The target, a LytTR family DNA-binding domain-containing protein from Leuconostoc mesenteroides: RCVQVYSLVQQRKNQSCQSKNKSCLISSALDKKHSELLTYEQDKPLDLFHYNTSQCHFQIPFNDILFFETISGTRQIALVSKNKRIQFTGRLQDIEAMDDRLFRSHRSYLVNINKIEQIDKVNNEIILHNQLTCLISRRKIKALRNLL

The starting design, a 66-residue minibinder: DEDEEFPSMYIKYRDLNGRPMKIKSITIGEPRERRGRTYYWATIIDEDGSIFSSYYPAEEVFYLLQ

The site consists mainly of two target strands, C56 to P61 and R85 to T89, with nearby Q76 and the loop from K82 to K84. The binder's fifth strand pairs with the first of these, backbone to backbone, and its first strand pairs with the second. All structures and binding outcomes here come from computation, not experiment. Each variant is compared with the parent sequence, the best design up to that point.

## Proline in a loop

What does S8P do to predicted binding? Very little, and the parent sequence stays. Binder S8 only grazes target Q76 and T89, and proline makes no lasting contact. As the binder shifts, its M9 leaves target Q55 and T89, while its Y10 settles against Q55.

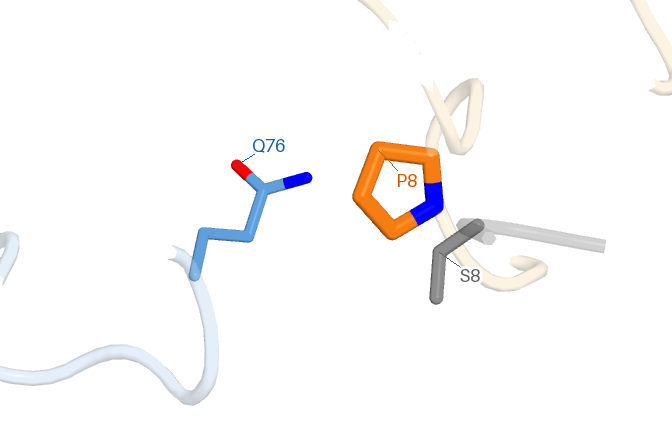
S8P beside target Q76, with the old side chain in gray, the new one in orange and target residues in blue. Here and below, any dashes link polar atoms that lie close in one sampled model; a bond that most other predictions lack is treated as absent in the text.

## Two tyrosines

How does R14Y+F52Y compare? It ranks about the same and is not kept. Binder Y14 retains the backbone hydrogen bond to target R85 and adds packing against Q87. Binder Y52 still rests on target F58 and I86 and gains a hydrogen bond to K84. Lost packing at binder K12 and S50 may offset these additions.

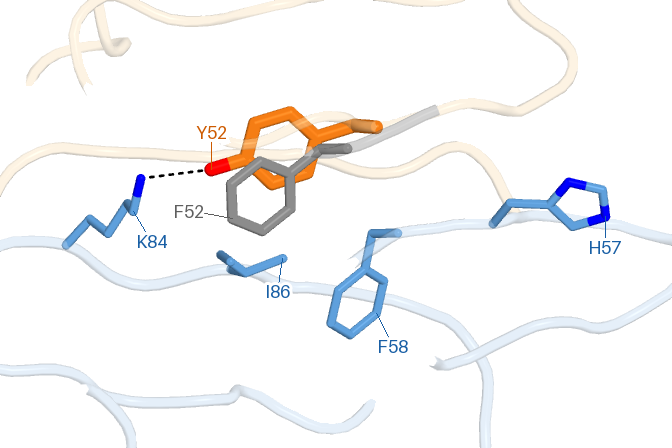
F52Y with target H57, F58, K84 and I86.

## From acid to amide

What follows from D46Q? The variant is a poorer predicted binder and is dropped. Binder D46, in the fourth strand, forms a salt bridge with target K84, which neutral glutamine cannot reproduce. That is a plausible cause, though the variant cannot be placed reliably on the target.

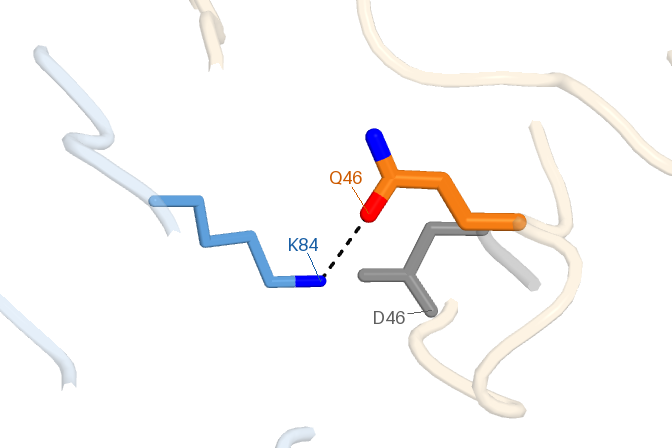
D46Q with target K84.

## A strand and the helix

Does S53G+L65I move the ranking? Not appreciably, so neither mutation is retained. Glycine preserves the hydrogen bond from binder position 53 to target H57, since that bond uses only backbone atoms. In the binder's helix, isoleucine gives up the packing of L65 against target Y6, suggesting that this contact is dispensable.

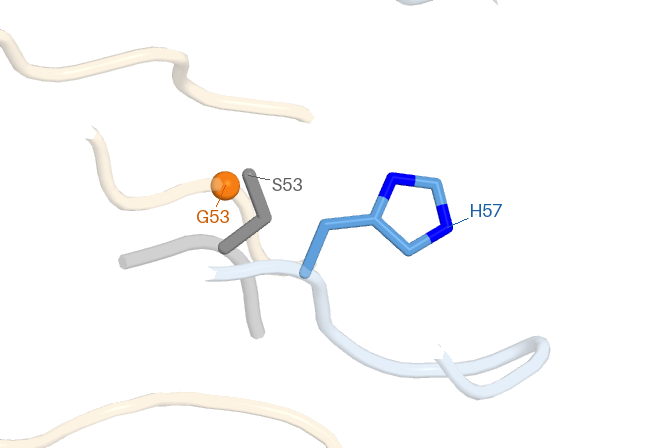
S53G with target H57.

## A charge reversal

Where does E5R rank? Roughly level with the parent sequence, which stays. Binder E5 forms a salt bridge with target R75, whereas arginine only brushes it, and binder M9 also loses target T89. A salt bridge from a presumably mobile terminal loop may be worth little.

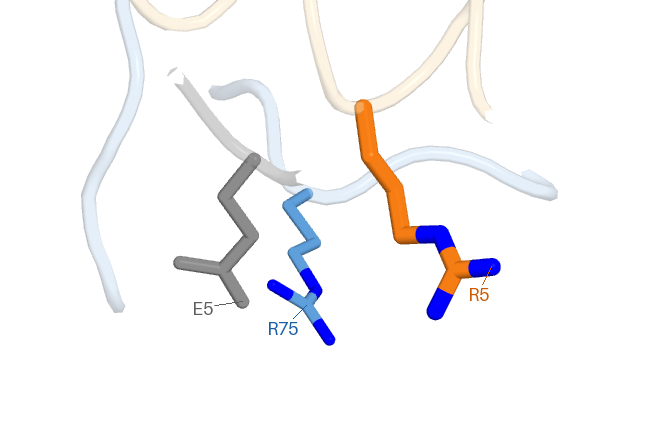
E5R with target R75, the old binder overlaid on the new pose.

## From ring to amide

What happens with Y13Q? Predicted affinity increases, and this becomes the parent sequence. Binder Y13, in the first strand, lies against target K84 and I86, while glutamine only skims R85 and I86. The binder shifts, and its S50 trades packing against target I60 for a hydrogen bond to K84. Removing the ring may let polar groups gather more comfortably around that lysine.

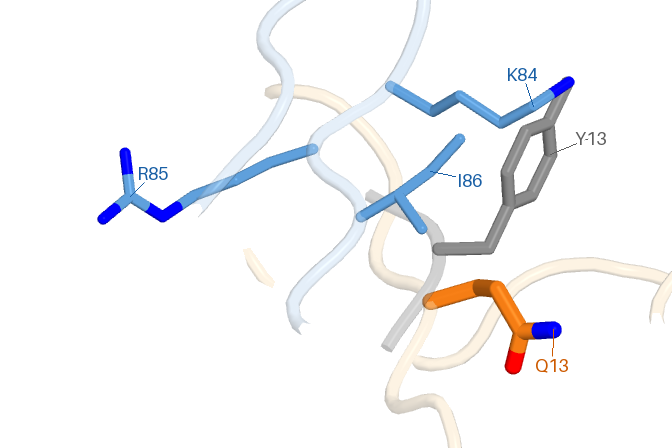
Y13Q with target K84, R85 and I86.

## Histidine in the fifth strand

How does the binder respond to S54H? It ranks far worse, and the mutation is discarded. Binder S54 sits against target C56, where a bulky ring may not fit between the paired strands. The variant yields no trustworthy bound structure in which to check this.

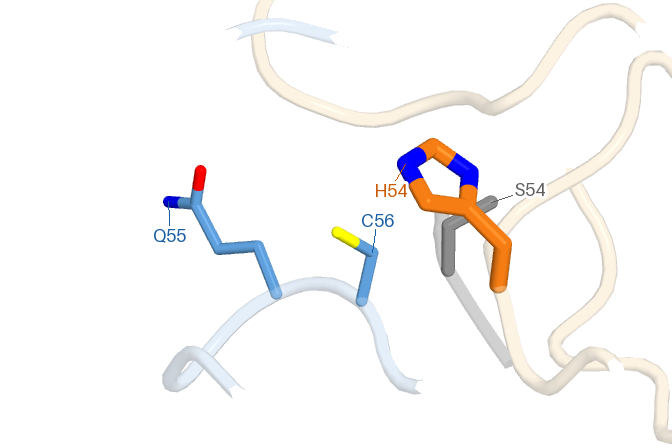
S54H with target Q55 and C56.

## Both pairing strands

What comes of R14Y+S53E? It outperforms the parent sequence in silico, and both mutations carry forward. The backbone bonds to target R85 and H57 persist, and each new side chain adds something: binder Y14 lies against target Q87, and binder E53 hydrogen-bonds to target H57. Either could reinforce the strand pairing. R14Y appeared earlier in a neutral pair, but neither mutation is tested alone.

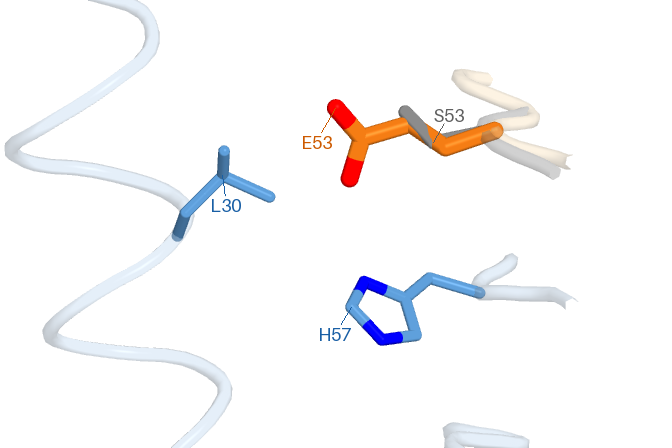
S53E with target L30 and H57, the old binder overlaid on the new pose.

## Positions 53 and 55

Which way does E53R+Y55F go? It is predicted to strengthen binding and becomes the parent sequence. Binder R53 keeps the backbone bond to target H57 but lacks glutamate's additional hydrogen bond. Binder F55 only grazes target S54 and Q55, losing tyrosine's backbone bond to Q55. Elsewhere, binder L16 gains target K82, while binder I11 and S54 lose packing. These changes, mostly losses, do not explain the improvement.

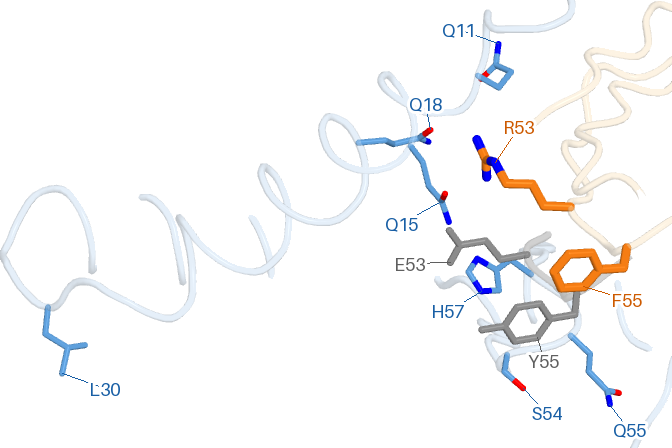
E53R+Y55F with target residues including S54, Q55 and H57.

## Two new charges

What is the effect of E30R+T43D? Predicted affinity decreases, and the pair is set aside. Neither original binder residue holds a steady contact. Afterwards, R30 just reaches target C2 and D43 still has no partner, while binder R53 and S54 gain packing. The contacts leave the decline unexplained.

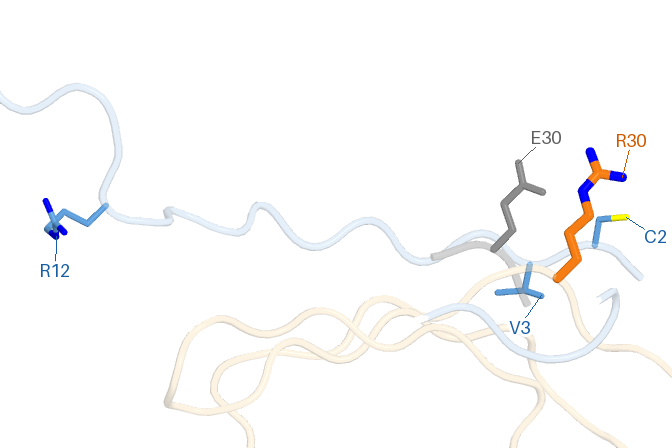
E30R with target C2, V3 and R12.

## Phenylalanine at position 16

How does L16F fare? It is a far poorer predicted binder, so leucine stays. Binder L16, in a loop, nestles against target K82 and N83, but phenylalanine holds only N83. The binder moves, and its I26 and T27 pick up target Y6 and V5. The larger, flat ring probably fits the target loop less well than a branched leucine.

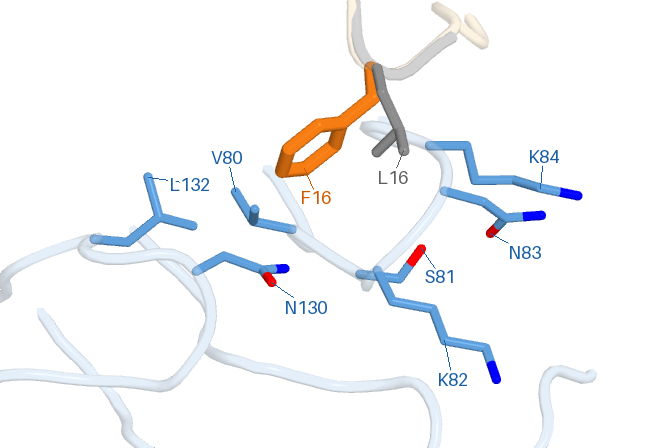
L16F with target residues including K82, N83 and K84, the old binder overlaid on the new pose.

## Two loop positions

And what of F6L+L16Y? It underperforms badly in silico and is rejected. Binder F6 has no stable contact to lose, whereas L16 meets target K82 and N83. The variant's placement is uncertain and the mutations cannot be separated, but the result fits the idea that position 16 accommodates aromatic rings poorly.

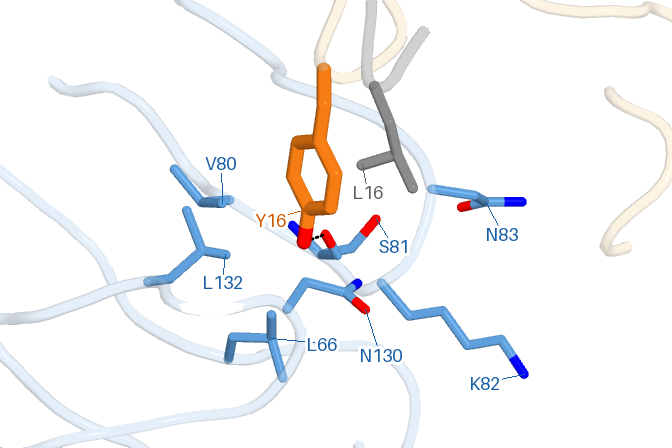
L16Y with target residues including S81, K82 and N83.

## Two aliphatic substitutions

Where does K12L+L65V land? It ranks worse, leaving the parent sequence in place. Binder L12 preserves the backbone bond to target Q87, and V65 brushes target V9 where L65 had no steady partner. Binder S54 loses its hydrogen bond to target Q55, though other contacts form. Lysine may suit the polar surroundings of target Q76 and Q87 better, but either mutation could be responsible.

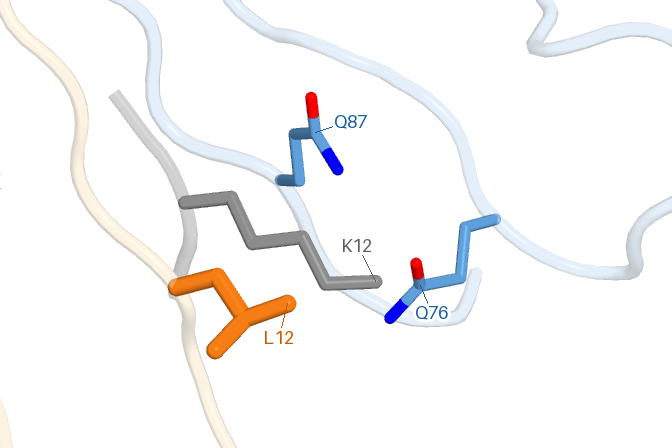
K12L with target Q76 and Q87.

## Along the fourth strand

What does W41H+D46E bring? It is predicted to weaken binding greatly and is not kept. Binder W41 covers target Q55, C56 and H57, and the smaller histidine holds none of them. Binder E46 retains the salt bridge to target K84, but in the shifted complex binder Y10, L16 and M21 lose contacts. Losing tryptophan's broad face is a likely cause, although the longer acid may contribute.

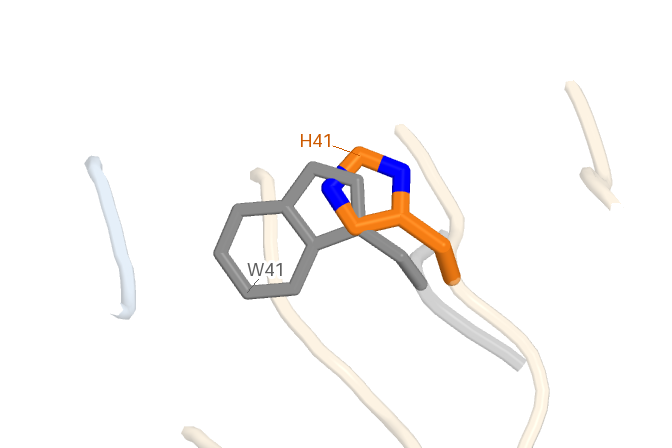
W41H, the old binder overlaid on the new pose, with no target residue near enough to draw.

## Threonine at position 51

Does I51T matter? Predicted affinity is essentially unchanged, and isoleucine remains. Either residue makes only glancing contact with target H57, F58 and Q59, so this side chain probably contributes little. Binder K12 gains a hydrogen bond to target Q76 as binder S54 loses one to Q55.

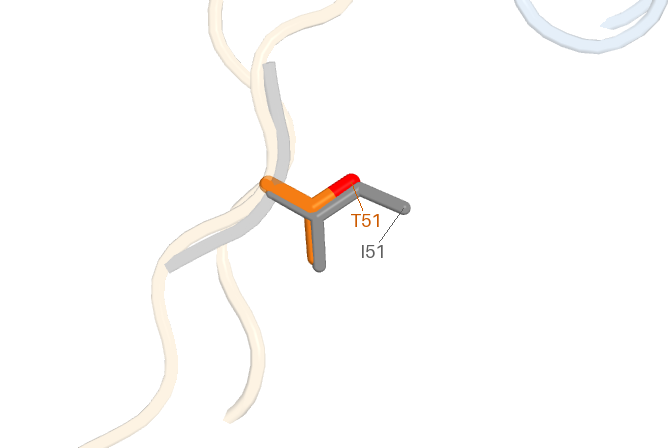
I51T, the old binder overlaid on the new pose, with no target residue in drawing range.

## From hydroxyl to acid

How does S50D turn out? It is a better predicted binder and becomes the parent sequence. Binder S50 hydrogen-bonds to target K84, whereas aspartate forms a salt bridge with it and also rests against I60. Another negative charge beside this lysine plausibly explains the gain, perhaps helped by closer contact between binder R53 and target H57.

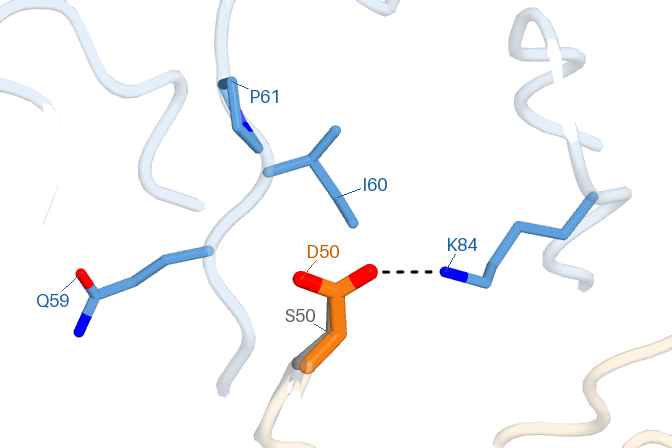
S50D with target Q59, I60, P61 and K84, the old binder overlaid on the new pose.

## Proline with threonine

What happens when S8P+I51T combines two familiar mutations? The ranking hardly moves, as with each alone, and neither is adopted. Binder P8 grazes target Q76 and T89 where serine has no steady contact, and T51 is as peripheral as isoleucine. Added packing at binder I11 and D48 brings no evident benefit.

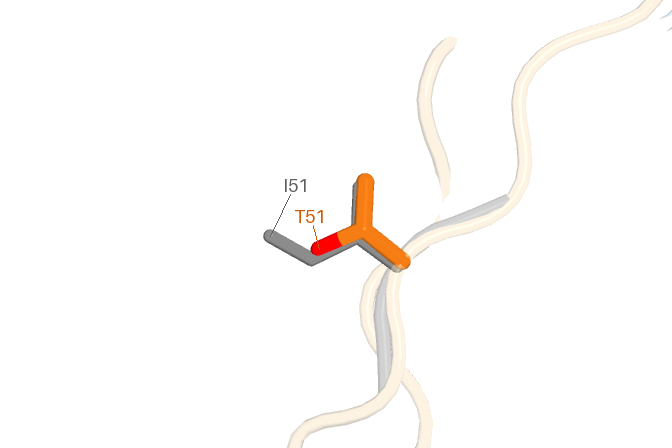
I51T, the old binder overlaid on the new pose, with no target residue close enough to show.

## Positions 50 and 53

How does D50S+R53E compare? It underperforms in silico, and the parent sequence stands. Binder position 50 exchanges its salt bridge to target K84 for a hydrogen bond and loses I60. Binder E53 keeps the hydrogen bonds to target H57 but lacks arginine's packing. Undoing S50D could account for the decline, so the share due to R53E is unknown.

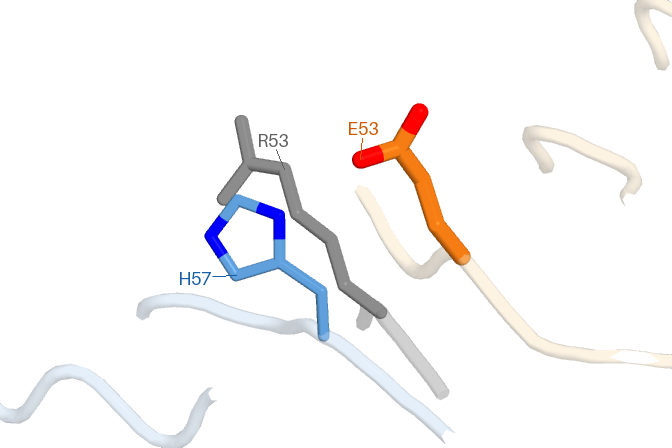
R53E with target H57.

## What the predictions favor

The best design carries Y13Q+R14Y+S50D+S53R+Y55F and ranks far better in silico than the start.

Its sequence: DEDEEFPSMYIKQYDLNGRPMKIKSITIGEPRERRGRTYYWATIIDEDGDIFRSFYPAEEVFYLLQ

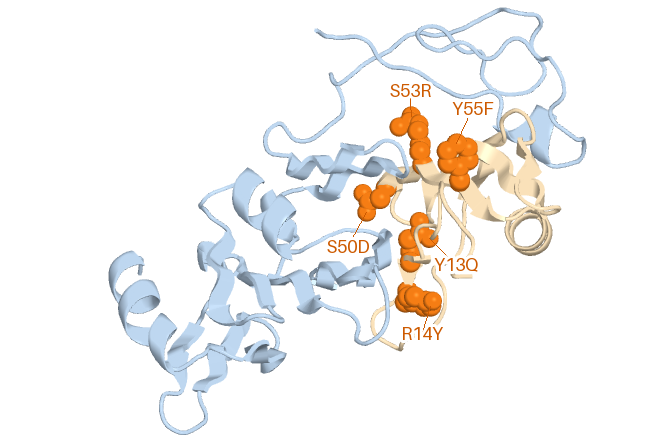
The whole final complex, with the target in pale blue, the binder in pale orange and side chains that differ from the start as orange spheres.

The predictions favor a binder that pairs with both target strands, through the backbone of binder positions 12 and 14 at target Q87 and R85, and of position 53 at target H57. Binder Y14 and R53 add side-chain packing, though their individual benefit is not isolated.

Around target K84, they favor acidic side chains, with aspartates at binder positions 46, 48 and 50, and glutamine over tyrosine at 13. Single mutations support 13, 46 and 50, while 48 rests on contacts alone. The modelled packing uses leucine at binder position 16 against the target's K82 loop, tryptophan at 41 over target Q55 and C56, an aromatic ring at 52 against target F58 and I86, and a small serine at 54 beside target C56.

Binder positions 5, 8 and 51 appear tolerant of the mutations tried. The predictions argue against aromatic rings at 16, a bulky histidine at 54 and removing the charge at 46, and, less certainly, against shrinking W41 or making position 12 hydrophobic.